Biochemist: The target is a bacterial DUF3820 family protein, possibly a single domain of it: MQENGLNPQLLKDLVKMQMPFGKYKGRILCDLPVSYLEWFDAKGYPDGKLGMLLQTMHVIKINGLEDLLKPLKR

The starting nanobody, numbered sequentially along its chain, is: QVQLVESGGGLVQPGGRLRLSCAASGFTSPIKLMQWYRQSPGTERELVAAIIILSGLTDYGDSVKGRFTISRDNAKTTVYLEMNSLKPEDTATYYCSASTTRETYWGRGTQVTVSS

Co-folded model of the target and the binder:
Amino acid sequence: MQENGLNPQLLKDLVKMQMPFGKYKGRILCDLPVSYLEWFDAKGYPDGKLGMLLQTMHVIKINGLEDLLKPLKR
Amino acid sequence: QVQLVESGGGLVQPGGRLRLSCAASGFTSPIKLMQWYRQSPGTERELVAAIIILSGLTDYGDSVKGRFTISRDNAKTTVYLEMNSLKPEDTATYYCSASTTRETYWGRGTQVTVSS
């Protein structure tokens, strides 16, 4: 069986999905500026999967956890 | 009043196991990240394990990968550290931390001693 078990899809989404709207439409979620993520944190995240991914990316950036993403970024 | 209360530490023989708990209470902002750190006298505090609360993503220090597991309860207010295959070098004070967006809070620590 696999090394990561159940969380690889979340990580894949962060490095592959594009922001679907707004100032950074088309930008890969993991490449969104921390200031933009902080704006969402203050005003509220979108509902659903996108909101969960943005919140997760914010936590990764402000706590220095980017090494989780390195194996998936080419 | 914000509190982080660790429990479950103690004395154990090499090869043994322990389960640490950290109960969070009194937070007025959402907890985003919970972590376990450890420190031995004369050394730097070292990351043991982390869990991102919303997504459940985990990370571990290299020296404990495959032996320790971080998890949280369904209420998302308590985290656990399952420690297996304990070695003398795991002897340390283990500290729980909880981070909101802007602040990090620390527990008082619990002692783990691995000795024959």
């Amino acid at each position: 069986m696999q090394e990561n078990g159940l969380n690889p899809q979340l990580l894949k989404d962060l490095v592959k999905m594009q922001m679907p709207f707004g100032k950074y439409k088309g930008r890969i979620l993991c490449d969104l500026p921390v200031s933009y993520l902080e704006w969402f944190d203050a005003k509220g995240y979108p509902d659903g999967k996108l909101g969960m991914l943005l919140q997760t990316m914010h936590v990764i950036k402000i706590n220095g956890l980017e090494d989780l993403l390195k194996p998936l970024k080419r | 009043q914000v509190q982080l209360v660790e429990s479950g530490g103690g004395l154990v023989q090499p090869g043994g196991r322990l389960r640490l708990s950290c109960a969070a209470s009194g937070f007025t902002s959402p907890i985003k990240l919970m972590q376990w750190y450890r420190q031995s006298p004369g050394t730097e505090r070292e990351l043991v394990a982390a869990i991102i609360i919303l997504s459940g993503l985990t990370d571990y220090g290299d020296s404990v990968k495959g032996r320790f597991t971080i998890s949280r309860d369904n209420a998302k207010t308590t985290v656990y550290l399952e420690m297996n295959s304990l070695k003398p070098e795991d002897t340390a004070t283990y500290y729980c931390s909880a981070s909101t967006t802007r602040e990090t809070y620390w527990g008082r620590g619990t002692q783990v001693t691995v000795s024959s």

Structural biologist: All structures and binding effects here come from computation rather than measurement.

Biochemist: What does L57V do in the binder's CDR2?

Structural biologist: The calculation favors it, so it becomes the running best. Binder Leu57 lies against target Asn7, Leu10 and Leu11, whereas the shorter valine keeps only Leu11. That reduced contact doesn't explain the gain.

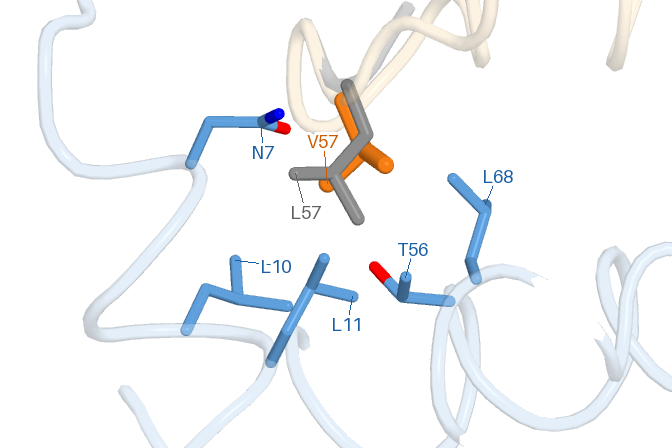
L57V near target Asn7, Leu10 and Leu11, with the old side chain gray, the new one orange and target residues blue. Each close-up shows one of several predicted models, with close polar atoms joined by dashes; the text follows the consensus of the predictions, so the two can differ.

Biochemist: And L33Q, in CDR1?

Structural biologist: This candidate is strongly disfavored. Binder Leu33 rests on target Asn63 and Leu65, and with glutamine no reliable binding arrangement emerges. A polar amide probably replaces that nonpolar contact poorly.

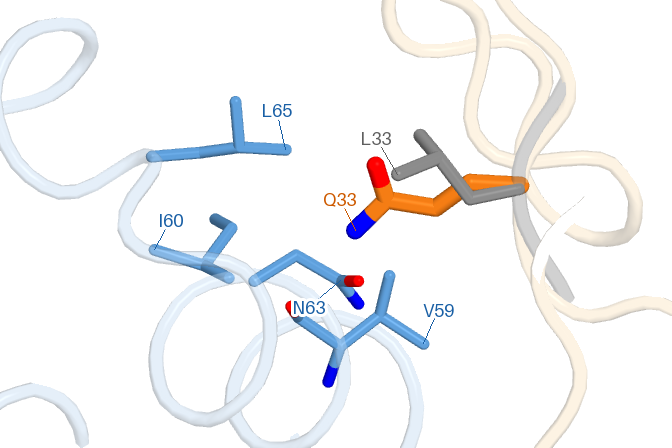
L33Q laid onto the earlier pose, with target Val59, Ile60, Asn63 and Leu65.

Biochemist: How does I52F fare in CDR2?

Structural biologist: It is heavily disfavored too. Binder Ile52 nestles against target Val59, Ile60 and Leu65, but the phenylalanine candidate cannot be placed with confidence. Both residues are hydrophobic, so the ring's bulk or shape is the likely problem.

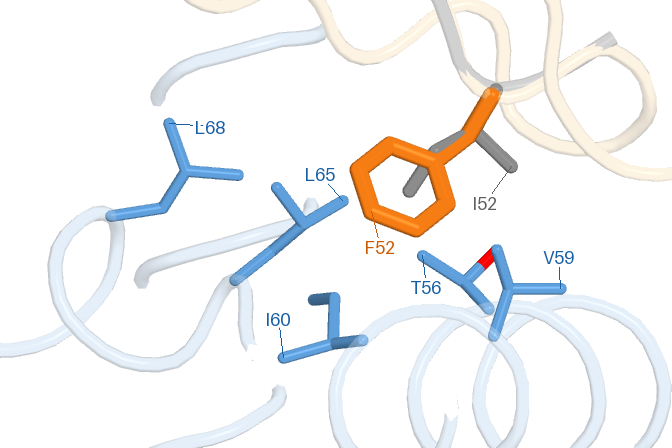
I52F laid onto the earlier pose, with target Val59, Ile60 and Leu65.

Biochemist: What about L54V in the same loop?

Structural biologist: That change is favored and joins Val57 in the running best. Like leucine, valine contacts target Met52 and Gln55. In addition, binder Lys32 now hydrogen-bonds to target Gln55, while binder Ile52 and Ser55 reach target Thr56 and Met52, respectively. The smaller side chain may let the loop settle closer.

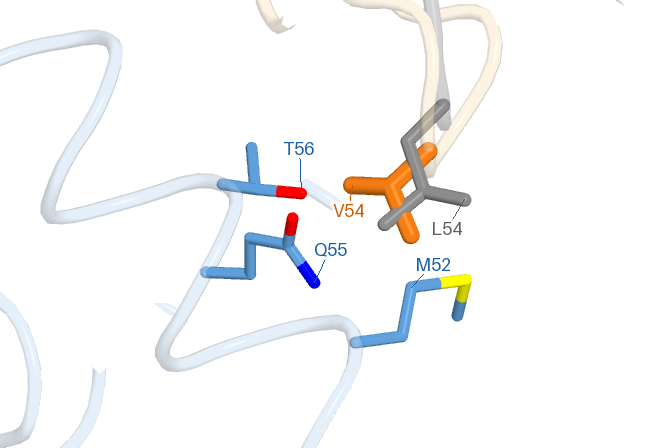
L54V with target Met52, Gln55 and Thr56.

Biochemist: Suppose V54L is combined with S55D?

Structural biologist: The calculation strongly disfavors the pair. Aspartate keeps binder Ser55's hydrogen bond to target Thr56, but not its packing against that residue and Met52. Binder Leu54 also loses target Met52, the nanobody shifts, and its Lys32 no longer bonds to target Gln55. Undoing a favored change while adding a charge could hurt in both ways.

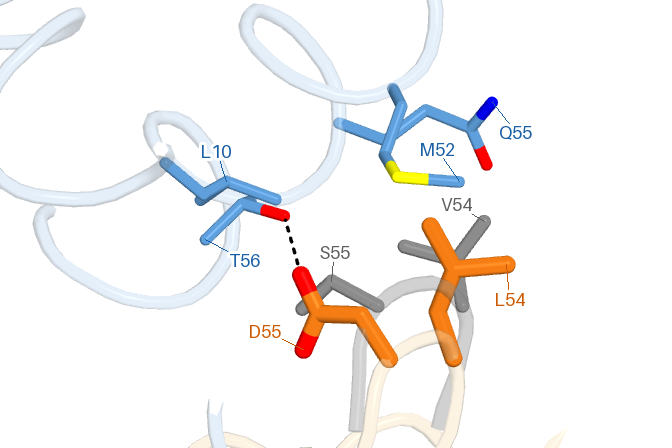
V54L and S55D with target Met52, Gln55 and Thr56.

Biochemist: What happens with T101E in CDR3?

Structural biologist: It is disfavored by a wide margin. Binder Thr101 hydrogen-bonds to target Asp41. Glutamate contacts target His58 instead and brings negative charge close to Glu38 and Asp41, which probably repel it. Binder Lys32 also loses its bond to target Gln55.

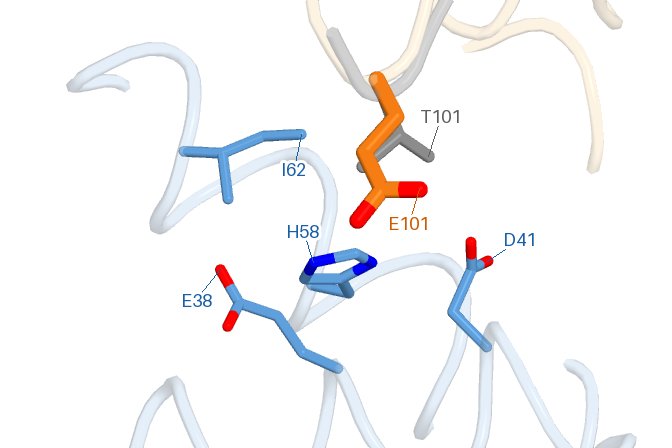
T101E with target Glu38, Asp41 and His58.

Biochemist: How is L33R received?

Structural biologist: The calculation sharply disfavors it. In the running best, binder Leu33 touches target Val59, Asn63 and Leu65, while arginine yields no trustworthy complex. A long, charged side chain seems ill suited to this largely nonpolar spot.

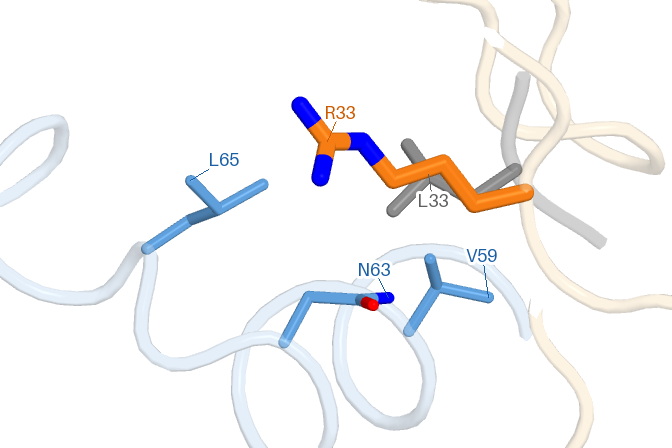
L33R with target Val59, Asn63 and Leu65.

Biochemist: And T58S, back in CDR2?

Structural biologist: The result is essentially neutral, so threonine stays. Binder Thr58 only grazes target Asn4 and Leu68, and serine just brushes Leu68. The missing methyl group apparently contributes little in this pose.

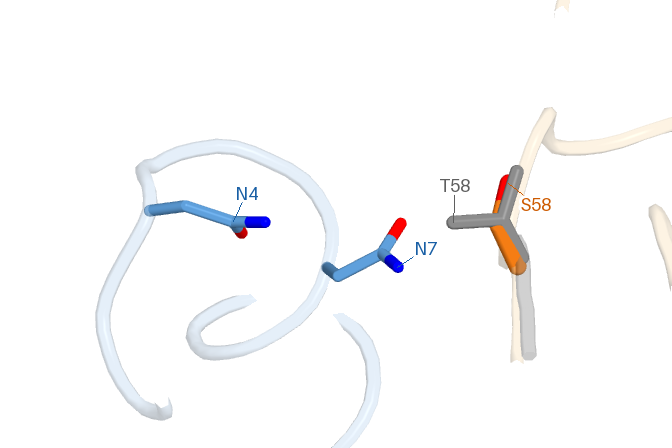
T58S with target Asn4 and Asn7.

Biochemist: What comes of V57L together with D59L?

Structural biologist: The pair is favored, and both changes enter the running best. Binder Leu57 keeps valine's current contacts with target Leu10 and Leu11 and adds Thr56. Binder Leu59 reaches target Leu65 as well as the Leu68 that aspartate touched.

The nanobody shifts, giving up the salt bridge and hydrogen bond from its Lys32 and Thr101 to target Asp41, along with Lys32's bond to target Gln55. Broader hydrophobic contact plausibly outweighs those losses. Neither change can take the credit alone, especially as valine was earlier preferred at binder position 57.

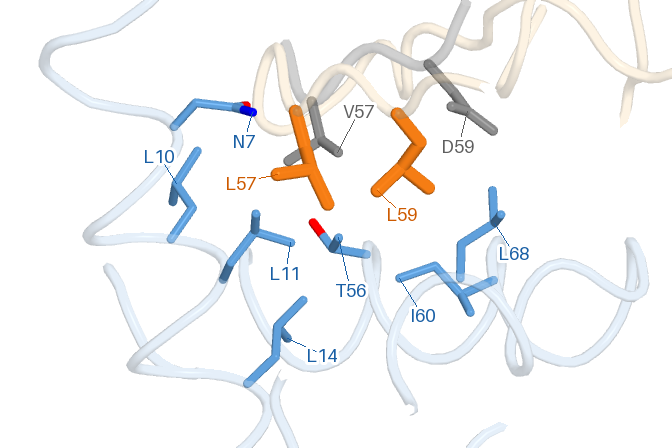
V57L and D59L with target Leu10, Leu11, Thr56 and Leu68.

Biochemist: What about L33Y with S99D, spanning CDR1 and CDR3?

Structural biologist: Together they are strongly disfavored. Binder Leu33 contacts target Val59, Asn63 and Leu65, and binder Ser99 skims Asn63, but the candidate has no dependable pose. Tyrosine may be too bulky, though the new charge could also be responsible.

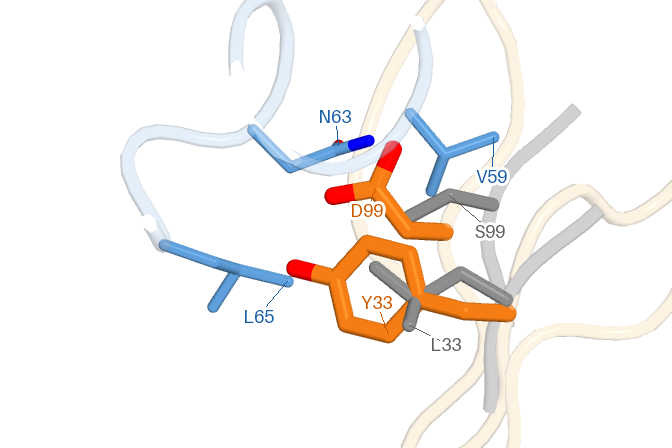
L33Y and S99D with target Val59, Asn63 and Leu65.

Biochemist: Does T104D in CDR3 matter?

Structural biologist: The calculation is about indifferent, and the change is not kept. Either side chain makes only glancing contact with target Asn63, suggesting that this peripheral position has room for a charge.

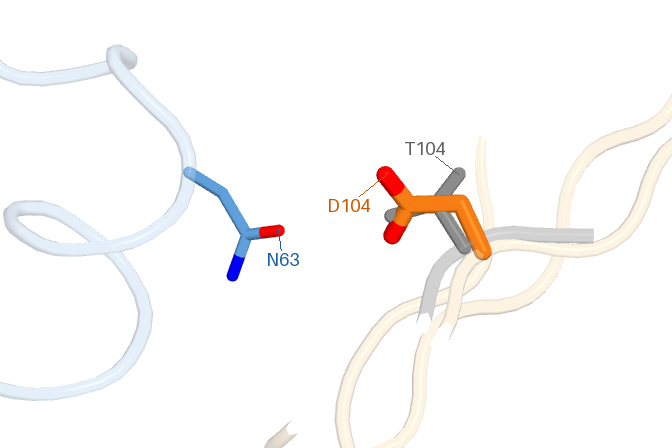
T104D with target Asn63.

Biochemist: How do G56H and L57Q do together?

Structural biologist: They are disfavored. Binder Gly56 grazes target Asn7, while histidine finds no consistent partner. Glutamine keeps leucine's contacts with target Leu10 and Leu11 but loses Thr56. The hydrogen bonding between binder Thr58 and target Asn7, present in the running best, also disappears. Glutamine's polarity may be the cause, but histidine's share is unresolved.

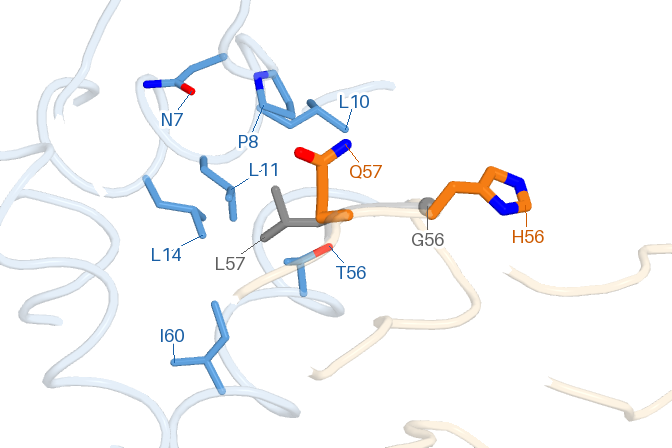
G56H and L57Q with target Asn7, Leu10, Leu11 and Thr56.

Biochemist: And G56D alone?

Structural biologist: It is neither favored nor disfavored to any real degree, so glycine remains. Aspartate, like glycine, hardly meets target Asn7, and presumably stays exposed to solvent.

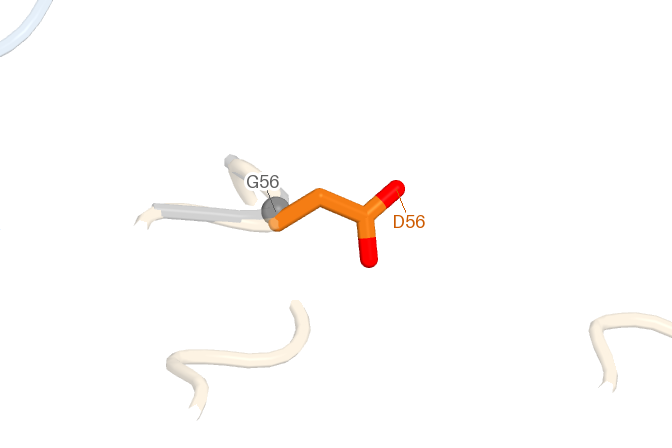
G56D, with no target residue close enough to be drawn.

Biochemist: What does S55P do to that loop?

Structural biologist: The calculation weighs heavily against it. Binder Ser55 sits against target Met52 and Thr56 and hydrogen-bonds to the latter. Proline contacts target Leu10 and Met52 but has no hydroxyl for that bond. Binder Ile52 and Leu57 also lose target Thr56, and binder Val54 loses target Gln55, suggesting that the rigid ring disturbs the loop.

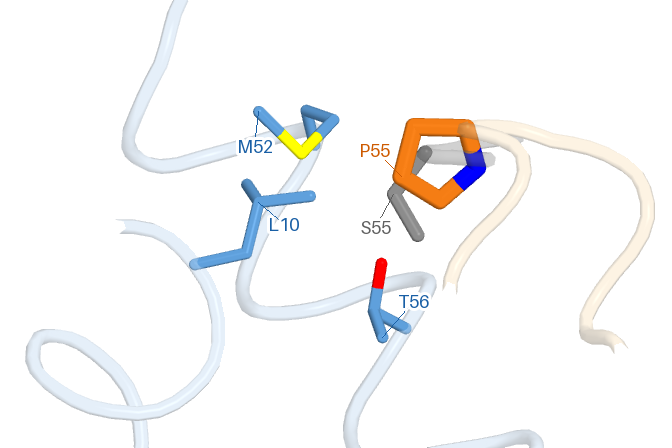
S55P with target Leu10, Met52 and Thr56.

Biochemist: What if A50W accompanies S55N in CDR2?

Structural biologist: That candidate is greatly disfavored. Binder Ala50 only brushes target Leu65, whereas tryptophan leans on Leu68. Asparagine lacks serine's hydrogen bond and scarcely reaches target Met52 and Thr56. The pose moves, restoring binder Lys32's salt bridge to target Asp41, but binder Leu33 and Leu59 lose target Leu65, and binder Ile52 loses target Ile60. Either enlargement might disrupt the fit.

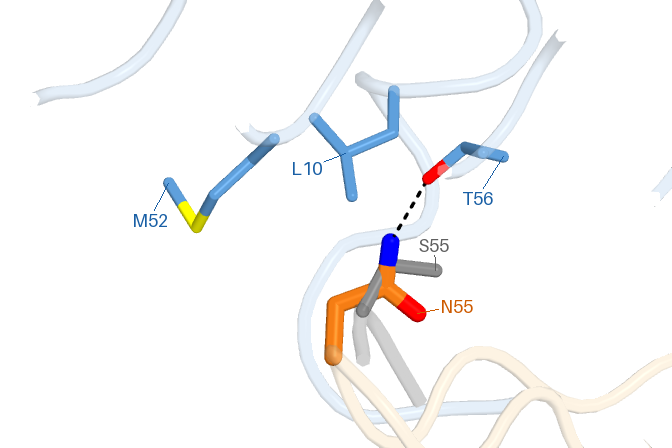
S55N with target Leu10, Met52 and Thr56.

Biochemist: How about L57T?

Structural biologist: It is strongly disfavored. Of leucine's target partners, Leu10, Leu11 and Thr56, threonine retains only Leu11, and binder Thr58 stops hydrogen-bonding to target Asn7. Similarly sized valine was favored in an earlier setting, so polarity or the shifted pose may matter more than length alone.

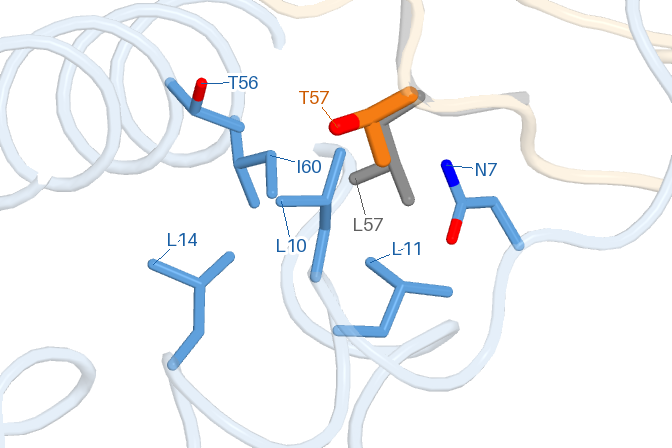
L57T with target Asn7, Leu10, Leu11 and Thr56.

Biochemist: And K32L with L33N in CDR1?

Structural biologist: The calculation disfavors this pair by a large margin. Binder Lys32 now only skims target Asp41 and Val59, and leucine sits more firmly on Val59. Binder Asn33 keeps target Val59 and Asn63 and adds a hydrogen bond to Asn63, but both it and binder Leu59 lose target Leu65. That loss may be decisive, though the two changes cannot be separated.

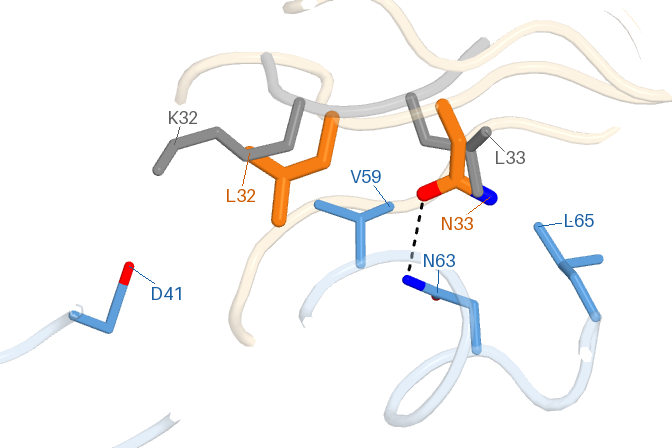
K32L and L33N with target Asp41, Val59, Asn63 and Leu65.

Biochemist: Which design comes out best overall?

Structural biologist: The one carrying L54V and D59L, with position 57 back at leucine. It is strongly favored over the start, and its predicted interface is confident: QVQLVESGGGLVQPGGRLRLSCAASGFTSPIKLMQWYRQSPGTERELVAAIIIVSGLTLYGDSVKGRFTISRDNAKTTVYLEMNSLKPEDTATYYCSASTTRETYWGRGTQVTVSS

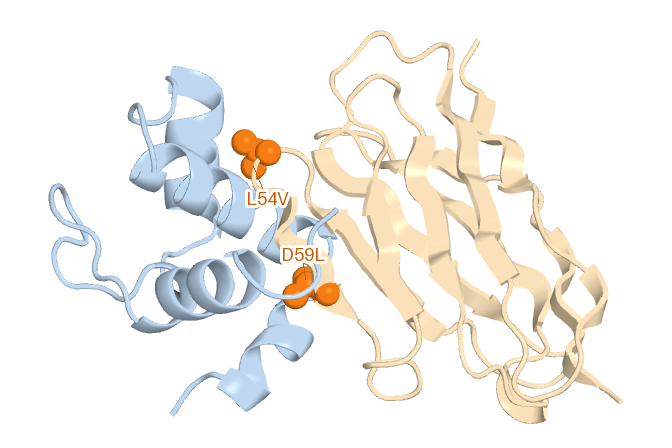
The final complex, with the target pale blue, the binder pale orange and side chains that differ from the start as orange spheres.

Biochemist: So what does this target want from a binder?

Structural biologist: The predictions favor aliphatic side chains against its helices, supplied mostly by CDR2. Binder Leu33 and Ile52 cover the patch around target Val59, Ile60 and Leu65. Binder Leu57 meets target Leu10, Leu11 and Thr56, binder Leu59 meets target Leu65 and Leu68, and framework Leu47 also contacts Leu68. Compact Val54 suits the spot beside target Gln55. Binder Ser55 and Thr58 add hydrogen bonds to target Thr56 and Asn7, respectively, while binder positions 56 and 104 tolerate aspartate.

The predictions argue against polar or charged replacements at binder position 33, polar ones at 57, an aromatic ring at 52, replacing Ser55, and negative charge facing target Glu38 and Asp41. Overall, they appear to favor well-fitted hydrophobic contact even at the cost of a salt bridge.